Side-chain swaps in a minibinder against a Clostridium phage connector protein

The target was the phage gp6-like head-tail connector protein from Clostridium, possibly a single domain of it: MIVTLEEIKQYLRIESDCIEEDSFLELVEKSAEQYIKNTTGKLFDDRNDLAKLACLIFICDRYENRGSADLTIKAQNALSYILTQLSYCYVGDKNES

The starting design was an 80-residue minibinder: SPSIIEVARVARDLLGEMRRNPGLDSRESVVRFIMRRHGLSRAEAEAVLDRLLEILLSEGPAKPFRGNPYLESVLRKANQ

In silico complex, binder last:
């Protein structure tokens, strides 16, 4: 897990006690993890701030654009660089050093 | 220092815009973009930008960012 439900809610400006979309947000977080894994070939966790940025940007795009199958151009542009950097991260990463 | 949430909001807008906005060619222009887009003071915008750049450089040698001369310059200089 890269980001928590609380971090997602903070990003999207959803009140902590508003639980009506929790199941959807959890699914989109899992989708974000899968997207990052498929694109980078690597698994990340909550100790990698760059992965957190990628995850939050992806989730926001999916949340705001539920009717679209594809990422918006804005999200693609932001994620393309972040995912490139993540592809070159060392496995077992600097957060453990 | 800025939270990861604040940084992520700025990163989405800034990195999402930098390839298609030739006016984002300097630190000053980028700071002004952040100030306007997110309603931040200059000091707040600079802190967010500095933290974003730190995160982008945190996991090894900086990789080229094509399409924006300011970001490309910053990342290339970090590799020296």

The site was largely helical. Target Tyr11, Leu50, Leu53, Leu56, Ile57, Tyr81 and Ile82 offered a hydrophobic surface, accompanied by polar Asn48, Asp49, Glu64, Lys74 and Gln85. The binder covered it mainly with its first and third helices and the loop after the third. All structures and binding outcomes described here were computed, and none was measured. Each candidate carried several swaps in the binder and was compared with the working design, the best found up to then.

The first candidate was A8F+F65R. Binder Ala8 lay against target Tyr11 and Leu56, and binder Phe65 against target Tyr81. The pair was predicted to impair binding. Phe8 reached target Asp49, Lys52 and Leu53, apparently displacing binder Ile4, while Arg65 gave up the aromatic contact.

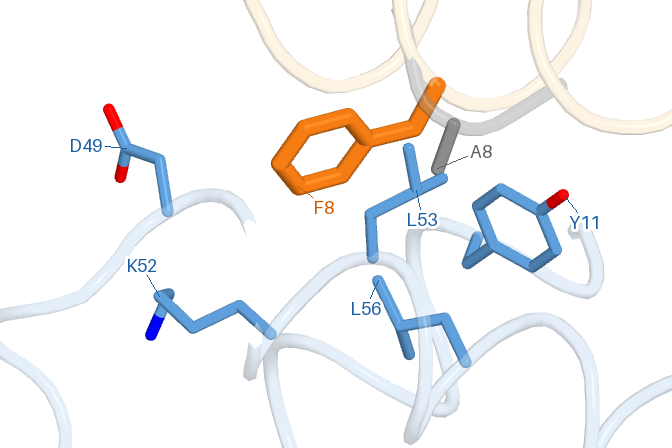
A8F, with the old side chain in gray, the new in orange, and target Tyr11, Asp49, Lys52, Leu53 and Leu56 in blue. These views use one predicted model apiece and draw its polar contacts as dashes; the text follows the consensus of the predictions, so the two can differ.

I4M+L56Q+E59G replaced Ile4, which touched target Asp49, Lys52 and Leu53; Leu56, on target Tyr81; and Glu59, beside target Asn48, Leu50 and Cys89. These swaps were predicted to impair binding. Met4 turned toward target Tyr11, and Gln56 hydrogen-bonded to target Gln85, perhaps too little to offset the packing lost with Gly59.

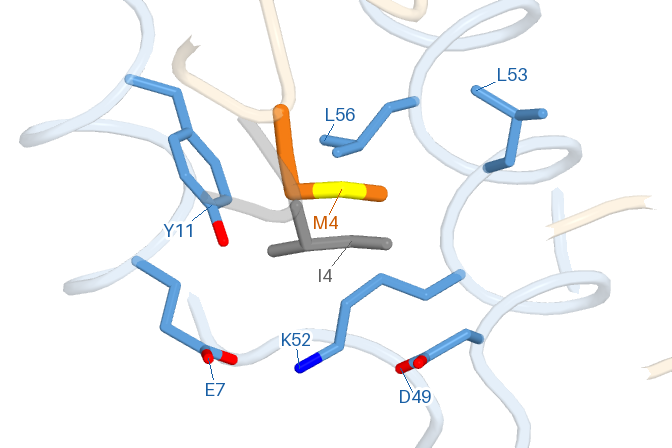
I4M near target Tyr11, Asp49, Lys52, Leu53 and Leu56.

I4A+V48A+E59Q changed the same Ile4 and Glu59, along with third-helix Val48, which had no lasting target contact. It was predicted to improve binding and became the working design. Gln59 hydrogen-bonded to target Asn48, and the first helix repacked with Ala4 against target Tyr11. Removing a negative charge near target Asp49 may have helped, although no swap was tested alone.

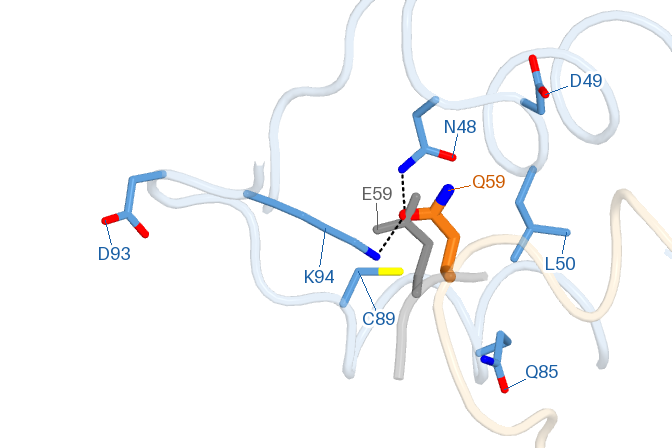
E59Q near target Asn48, Asp49, Leu50 and Cys89.

Before I5Y+R9F+P64L, binder Ile5 rested on target Tyr11, Leu12 and Cys60, Arg9 formed a salt bridge with target Glu64, and Pro64 grazed target Tyr81. The combination was predicted to impair binding severely. Both new rings met target Tyr11, and Leu64 reached target Gln85. The lost salt bridge and crowding were plausible causes.

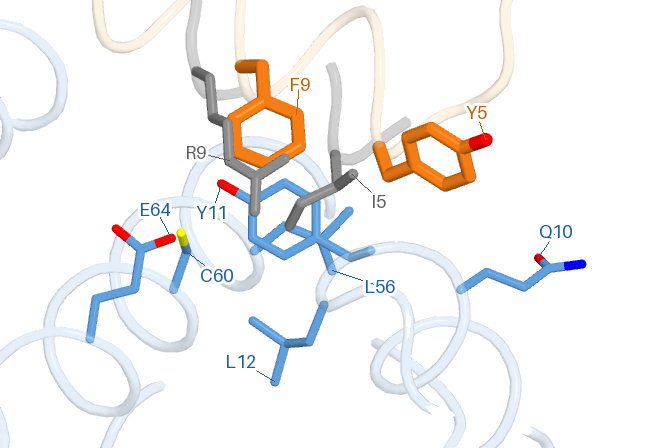
I5Y+R9F near target Gln10, Tyr11, Cys60 and Glu64.

A8F+R37A altered Ala8, now against target Leu56 and Ile57, and second-helix Arg37, near the like charge of target Lys74. Binding was predicted to be impaired. Phe8 contacted target Tyr11, Leu53 and Leu56, but binder Ala4 and Ile5 lost packing, again suggesting that a ring here displaced its neighbors.

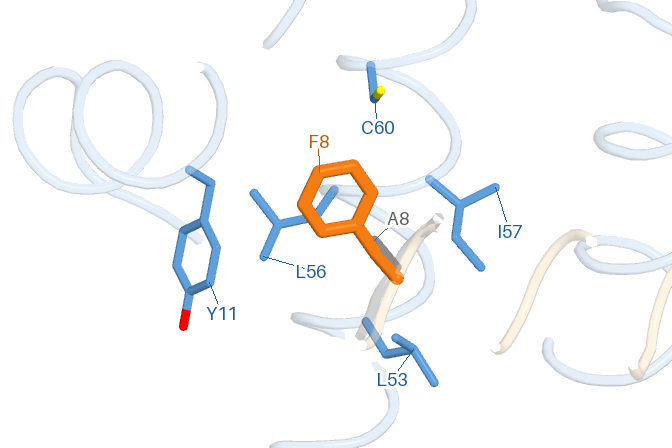
A8F among target Tyr11, Leu53, Leu56 and Ile57.

In A11D+I55V, both original residues touched target Leu53, and Ile55 also met target Asp49 and Leu50. The swaps were predicted to impair binding greatly. No reliable complex emerged, but burying a carboxylate against leucine while shortening a nearby hydrophobic side chain would probably be costly.

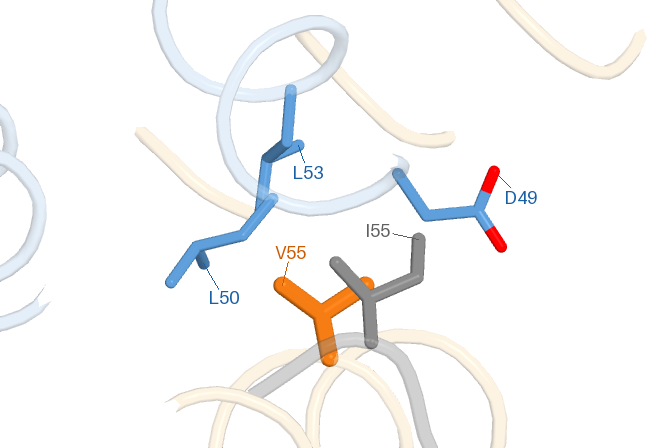
I55V, overlaid on the working design's pose, with target Asp49, Leu50 and Leu53.

L15R+L52I+I55A again replaced Ile55, together with Leu15, seated on target Ala78, Tyr81 and Ile82, and Leu52, which brushed target Leu53. A severe impairment of binding was predicted, and the binder could not be placed with confidence. Added charge and reduced bulk on the hydrophobic face again offered a likely explanation.

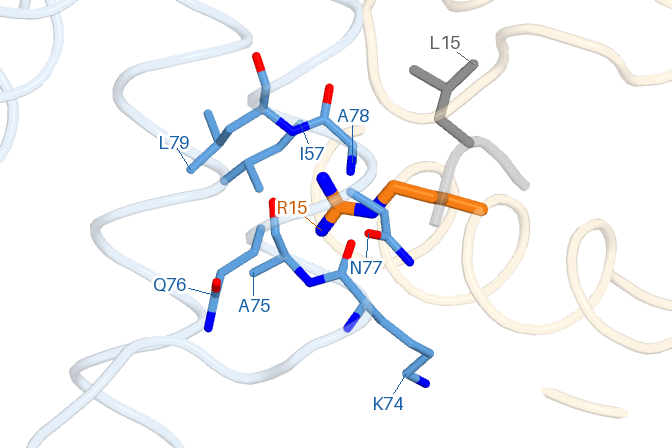
L15R, overlaid on the working design's pose, with target Ile57, Lys74, Asn77 and Ala78.

R9A+L52R+K63R changed the salt-bridging Arg9, the lightly engaged Leu52, and loop Lys63, whose backbone hydrogen-bonded to target Tyr81 and Gln85. This candidate was predicted to impair binding sharply. Its position on the target was uncertain, so the missing salt bridge and a charge beside target Leu53 remained only possible causes.

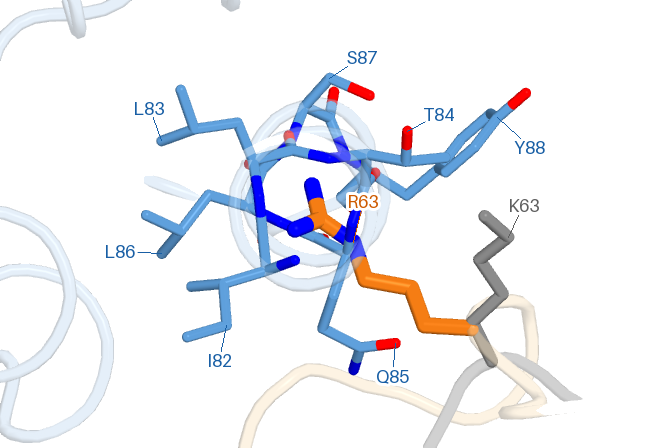
K63R, overlaid on the working design's pose, with target Thr84, Gln85 and Tyr88.

A4L+F65Y enlarged Ala4, on target Tyr11, and Phe65, on target Tyr81. The pair was predicted to improve binding and was carried forward. The binder shifted, placing Leu4 against target Asp49, Lys52 and Leu53 and returning Val7 to target Leu53. Tyr65 kept the aromatic contact, touched target Thr84 and hydrogen-bonded to target Ser80. Fuller helix packing, the added hydroxyl or both could have contributed.

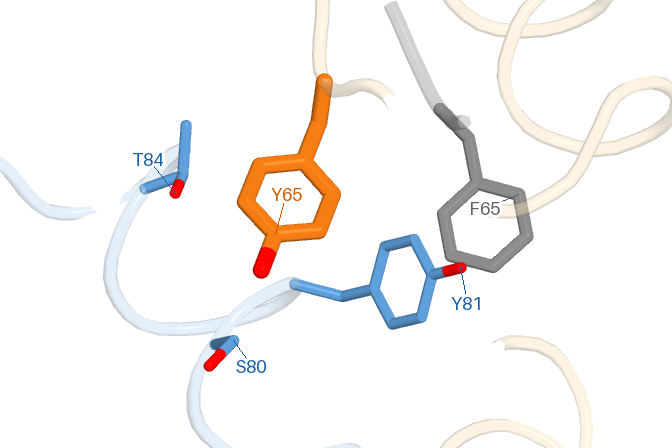
F65Y beside target Ser80, Tyr81 and Thr84.

A11Y+R37H+L71K replaced Ala11, which skimmed target Leu53, Ile57 and Ala78; Arg37, still near target Lys74; and fourth-helix Leu71, on target Tyr81. It was predicted to impair binding greatly. Tyr11 found hydrophobic partners, but the binder moved, its Leu4 and Val7 left target Leu53, and Lys71 made no stable contact. The ring may have acted as a wedge.

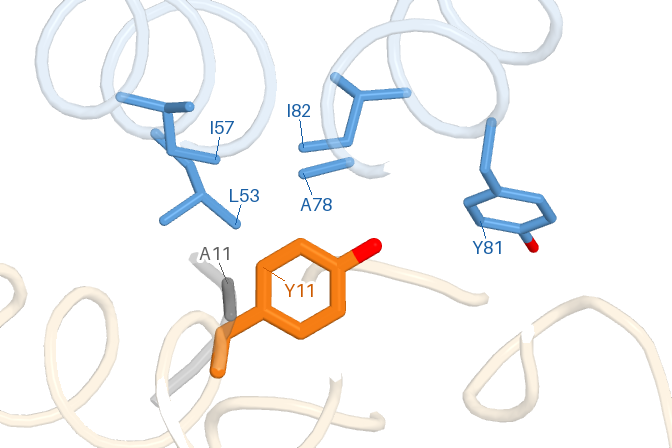
A11Y among target Leu53, Ile57, Ala78, Tyr81 and Ile82.

L4Y+L15M exchanged two first-helix leucines, one by target Leu53 and the other by target Ile82. Binding was predicted to be strongly impaired. Met15 kept the same partners, whereas Tyr4 met target Tyr11 and Leu56 and hydrogen-bonded to target Asp49 in a shifted pose. Accommodating the ring perhaps cost more than that bond returned.

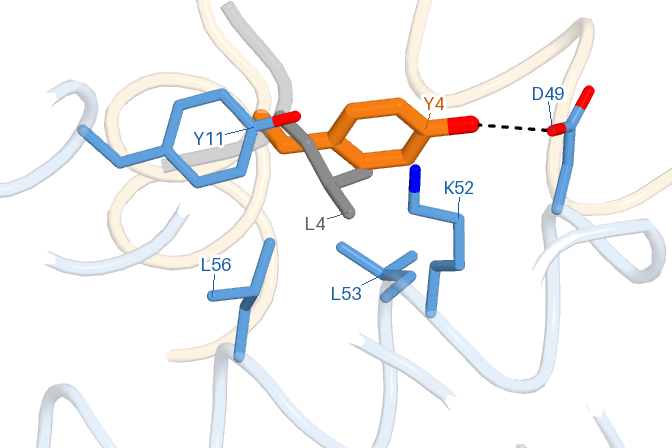
L4Y, with the old binder overlaid on the new pose, near target Tyr11, Asp49 and Leu56.

R37Y+A62R+P64S involved peripheral residues: Arg37 near target Lys74, and Ala62 and Pro64, grazing target Gln85 and Thr84 respectively. The swaps were predicted to impair binding. Of the new residues, only Arg62 even brushed the target. Losing proline may have loosened the loop, but the contacts gave no clear explanation.

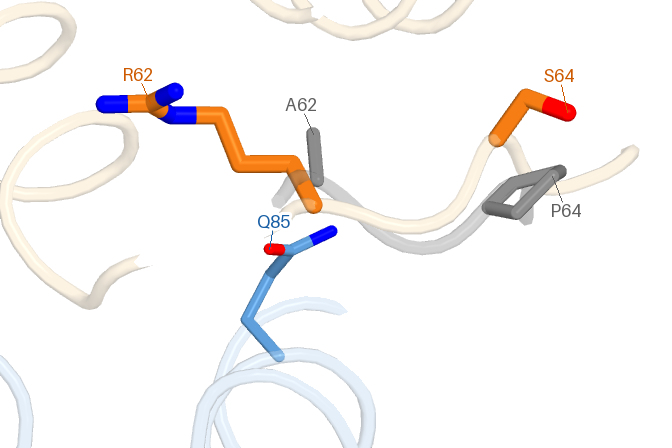
A62R+P64S near target Gln85.

L4N+A8L+R9E altered Leu4, on target Leu53; Ala8, on target Tyr11 and Leu56; and Arg9, now hydrogen-bonded to the backbone of target Gln10 and Tyr11. Together they were predicted to impair binding severely. Leu8 reached further and Glu9 formed a salt bridge with target Arg13, but these gains apparently could not replace the backbone bonds and the packing of Leu4.

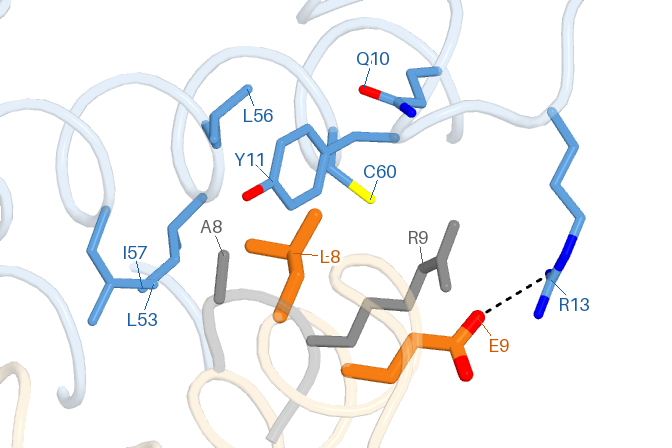
A8L+R9E near target Tyr11, Arg13, Leu56, Ile57 and Cys60.

L4I+Q59A+P61G changed Leu4 again, along with Gln59, which bonded to target Asn48 and touched target Leu50, Gln85 and Leu86, and Pro61, which had no regular partner. The prediction was impaired binding. Ile4 kept leucine's contacts, while Ala59 retained only target Gln85, suggesting that the cost lay in a less anchored, more flexible loop.

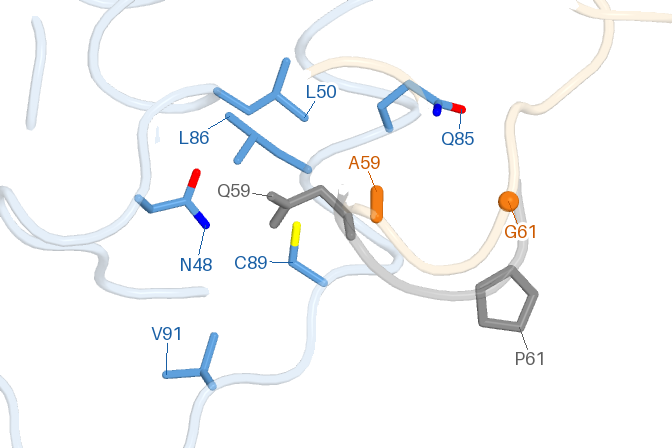
Q59A+P61G near target Asn48, Leu50, Gln85 and Leu86.

I5M+L15I replaced Ile5, against target Glu7, Gln10 and Tyr11, and Leu15, against target Ala78, Tyr81 and Ile82. The pair was predicted to impair binding greatly. Met5 moved toward target Leu12 and Cys60, Ile15 lost target Ile82, and binder Leu4 left target Leu53. Since both swaps preserved hydrophobicity, shape probably mattered.

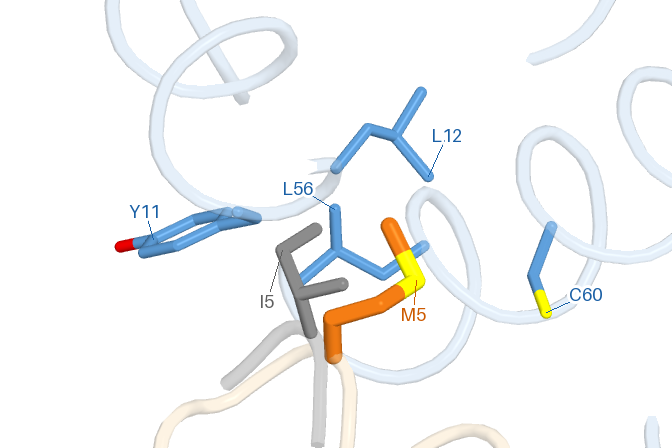
I5M, with the old binder overlaid on the new pose, near target Tyr11, Leu12 and Cys60.

R9K+A62S+L71Q changed the backbone-binding Arg9, Ala62 beside target Gln85, and Leu71 on target Tyr81. It was predicted to impair binding sharply. Lys9 stayed on target Tyr11 without the hydrogen bonds, Ser62 and Gln71 had no stable contacts, and binder Met18 left target Tyr81. Charge alone seemed no substitute for arginine's hydrogen-bonding group, though the lost packing could have mattered as much.

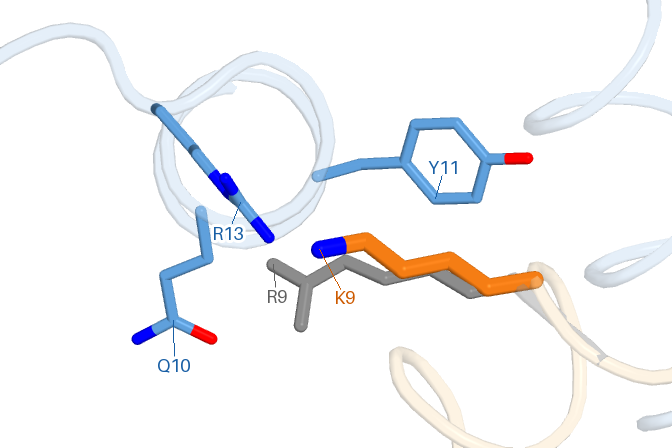
R9K beside target Gln10, Tyr11 and Arg13.

The best design overall carried I4L+V48A+E59Q+F65Y and was predicted to bind far better than the start, with a confidently modelled interface: SPSLIEVARVARDLLGEMRRNPGLDSRESVVRFIMRRHGLSRAEAEAALDRLLEILLSQGPAKPYRGNPYLESVLRKANQ

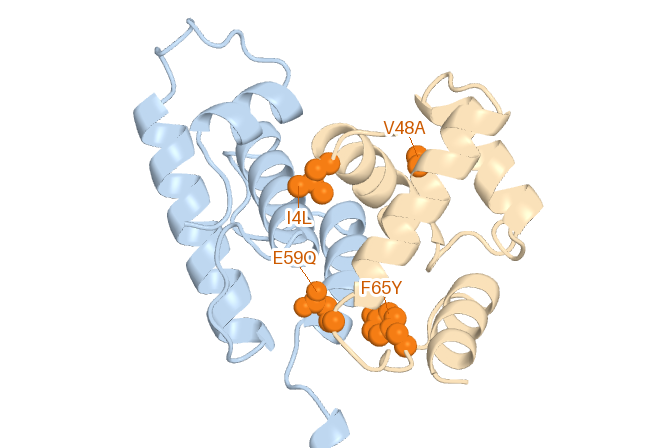
The final complex, with the target in pale blue, the binder in pale orange and the side chains that differ from the start as orange spheres.

Because swaps always came in groups, the preferences of single positions remained inferences. On the binder's helices, the predictions favored aliphatic side chains of the appropriate shape: Leu4 and Ile55 over target Leu53, Ile5 by target Tyr11, and Leu15 and Leu56 by target Ile82. They also favored small residues at binder positions 8 and 11, and arginine at 9 to bond with the target backbone. Binder Arg12, Asp13 and Arg51 supplied salt bridges but were never varied.

Further along the binder, the predictions favored a neutral amide at 59 for target Asn48, tyrosine at 65 for target Ser80 and Tyr81, leucine at 71 against that same target ring, and retention of the loop prolines. They disfavored new charges on the hydrophobic face, shortening of binder Ile55, and aromatic rings along the contact face of the first helix, even where those rings found contacts of their own.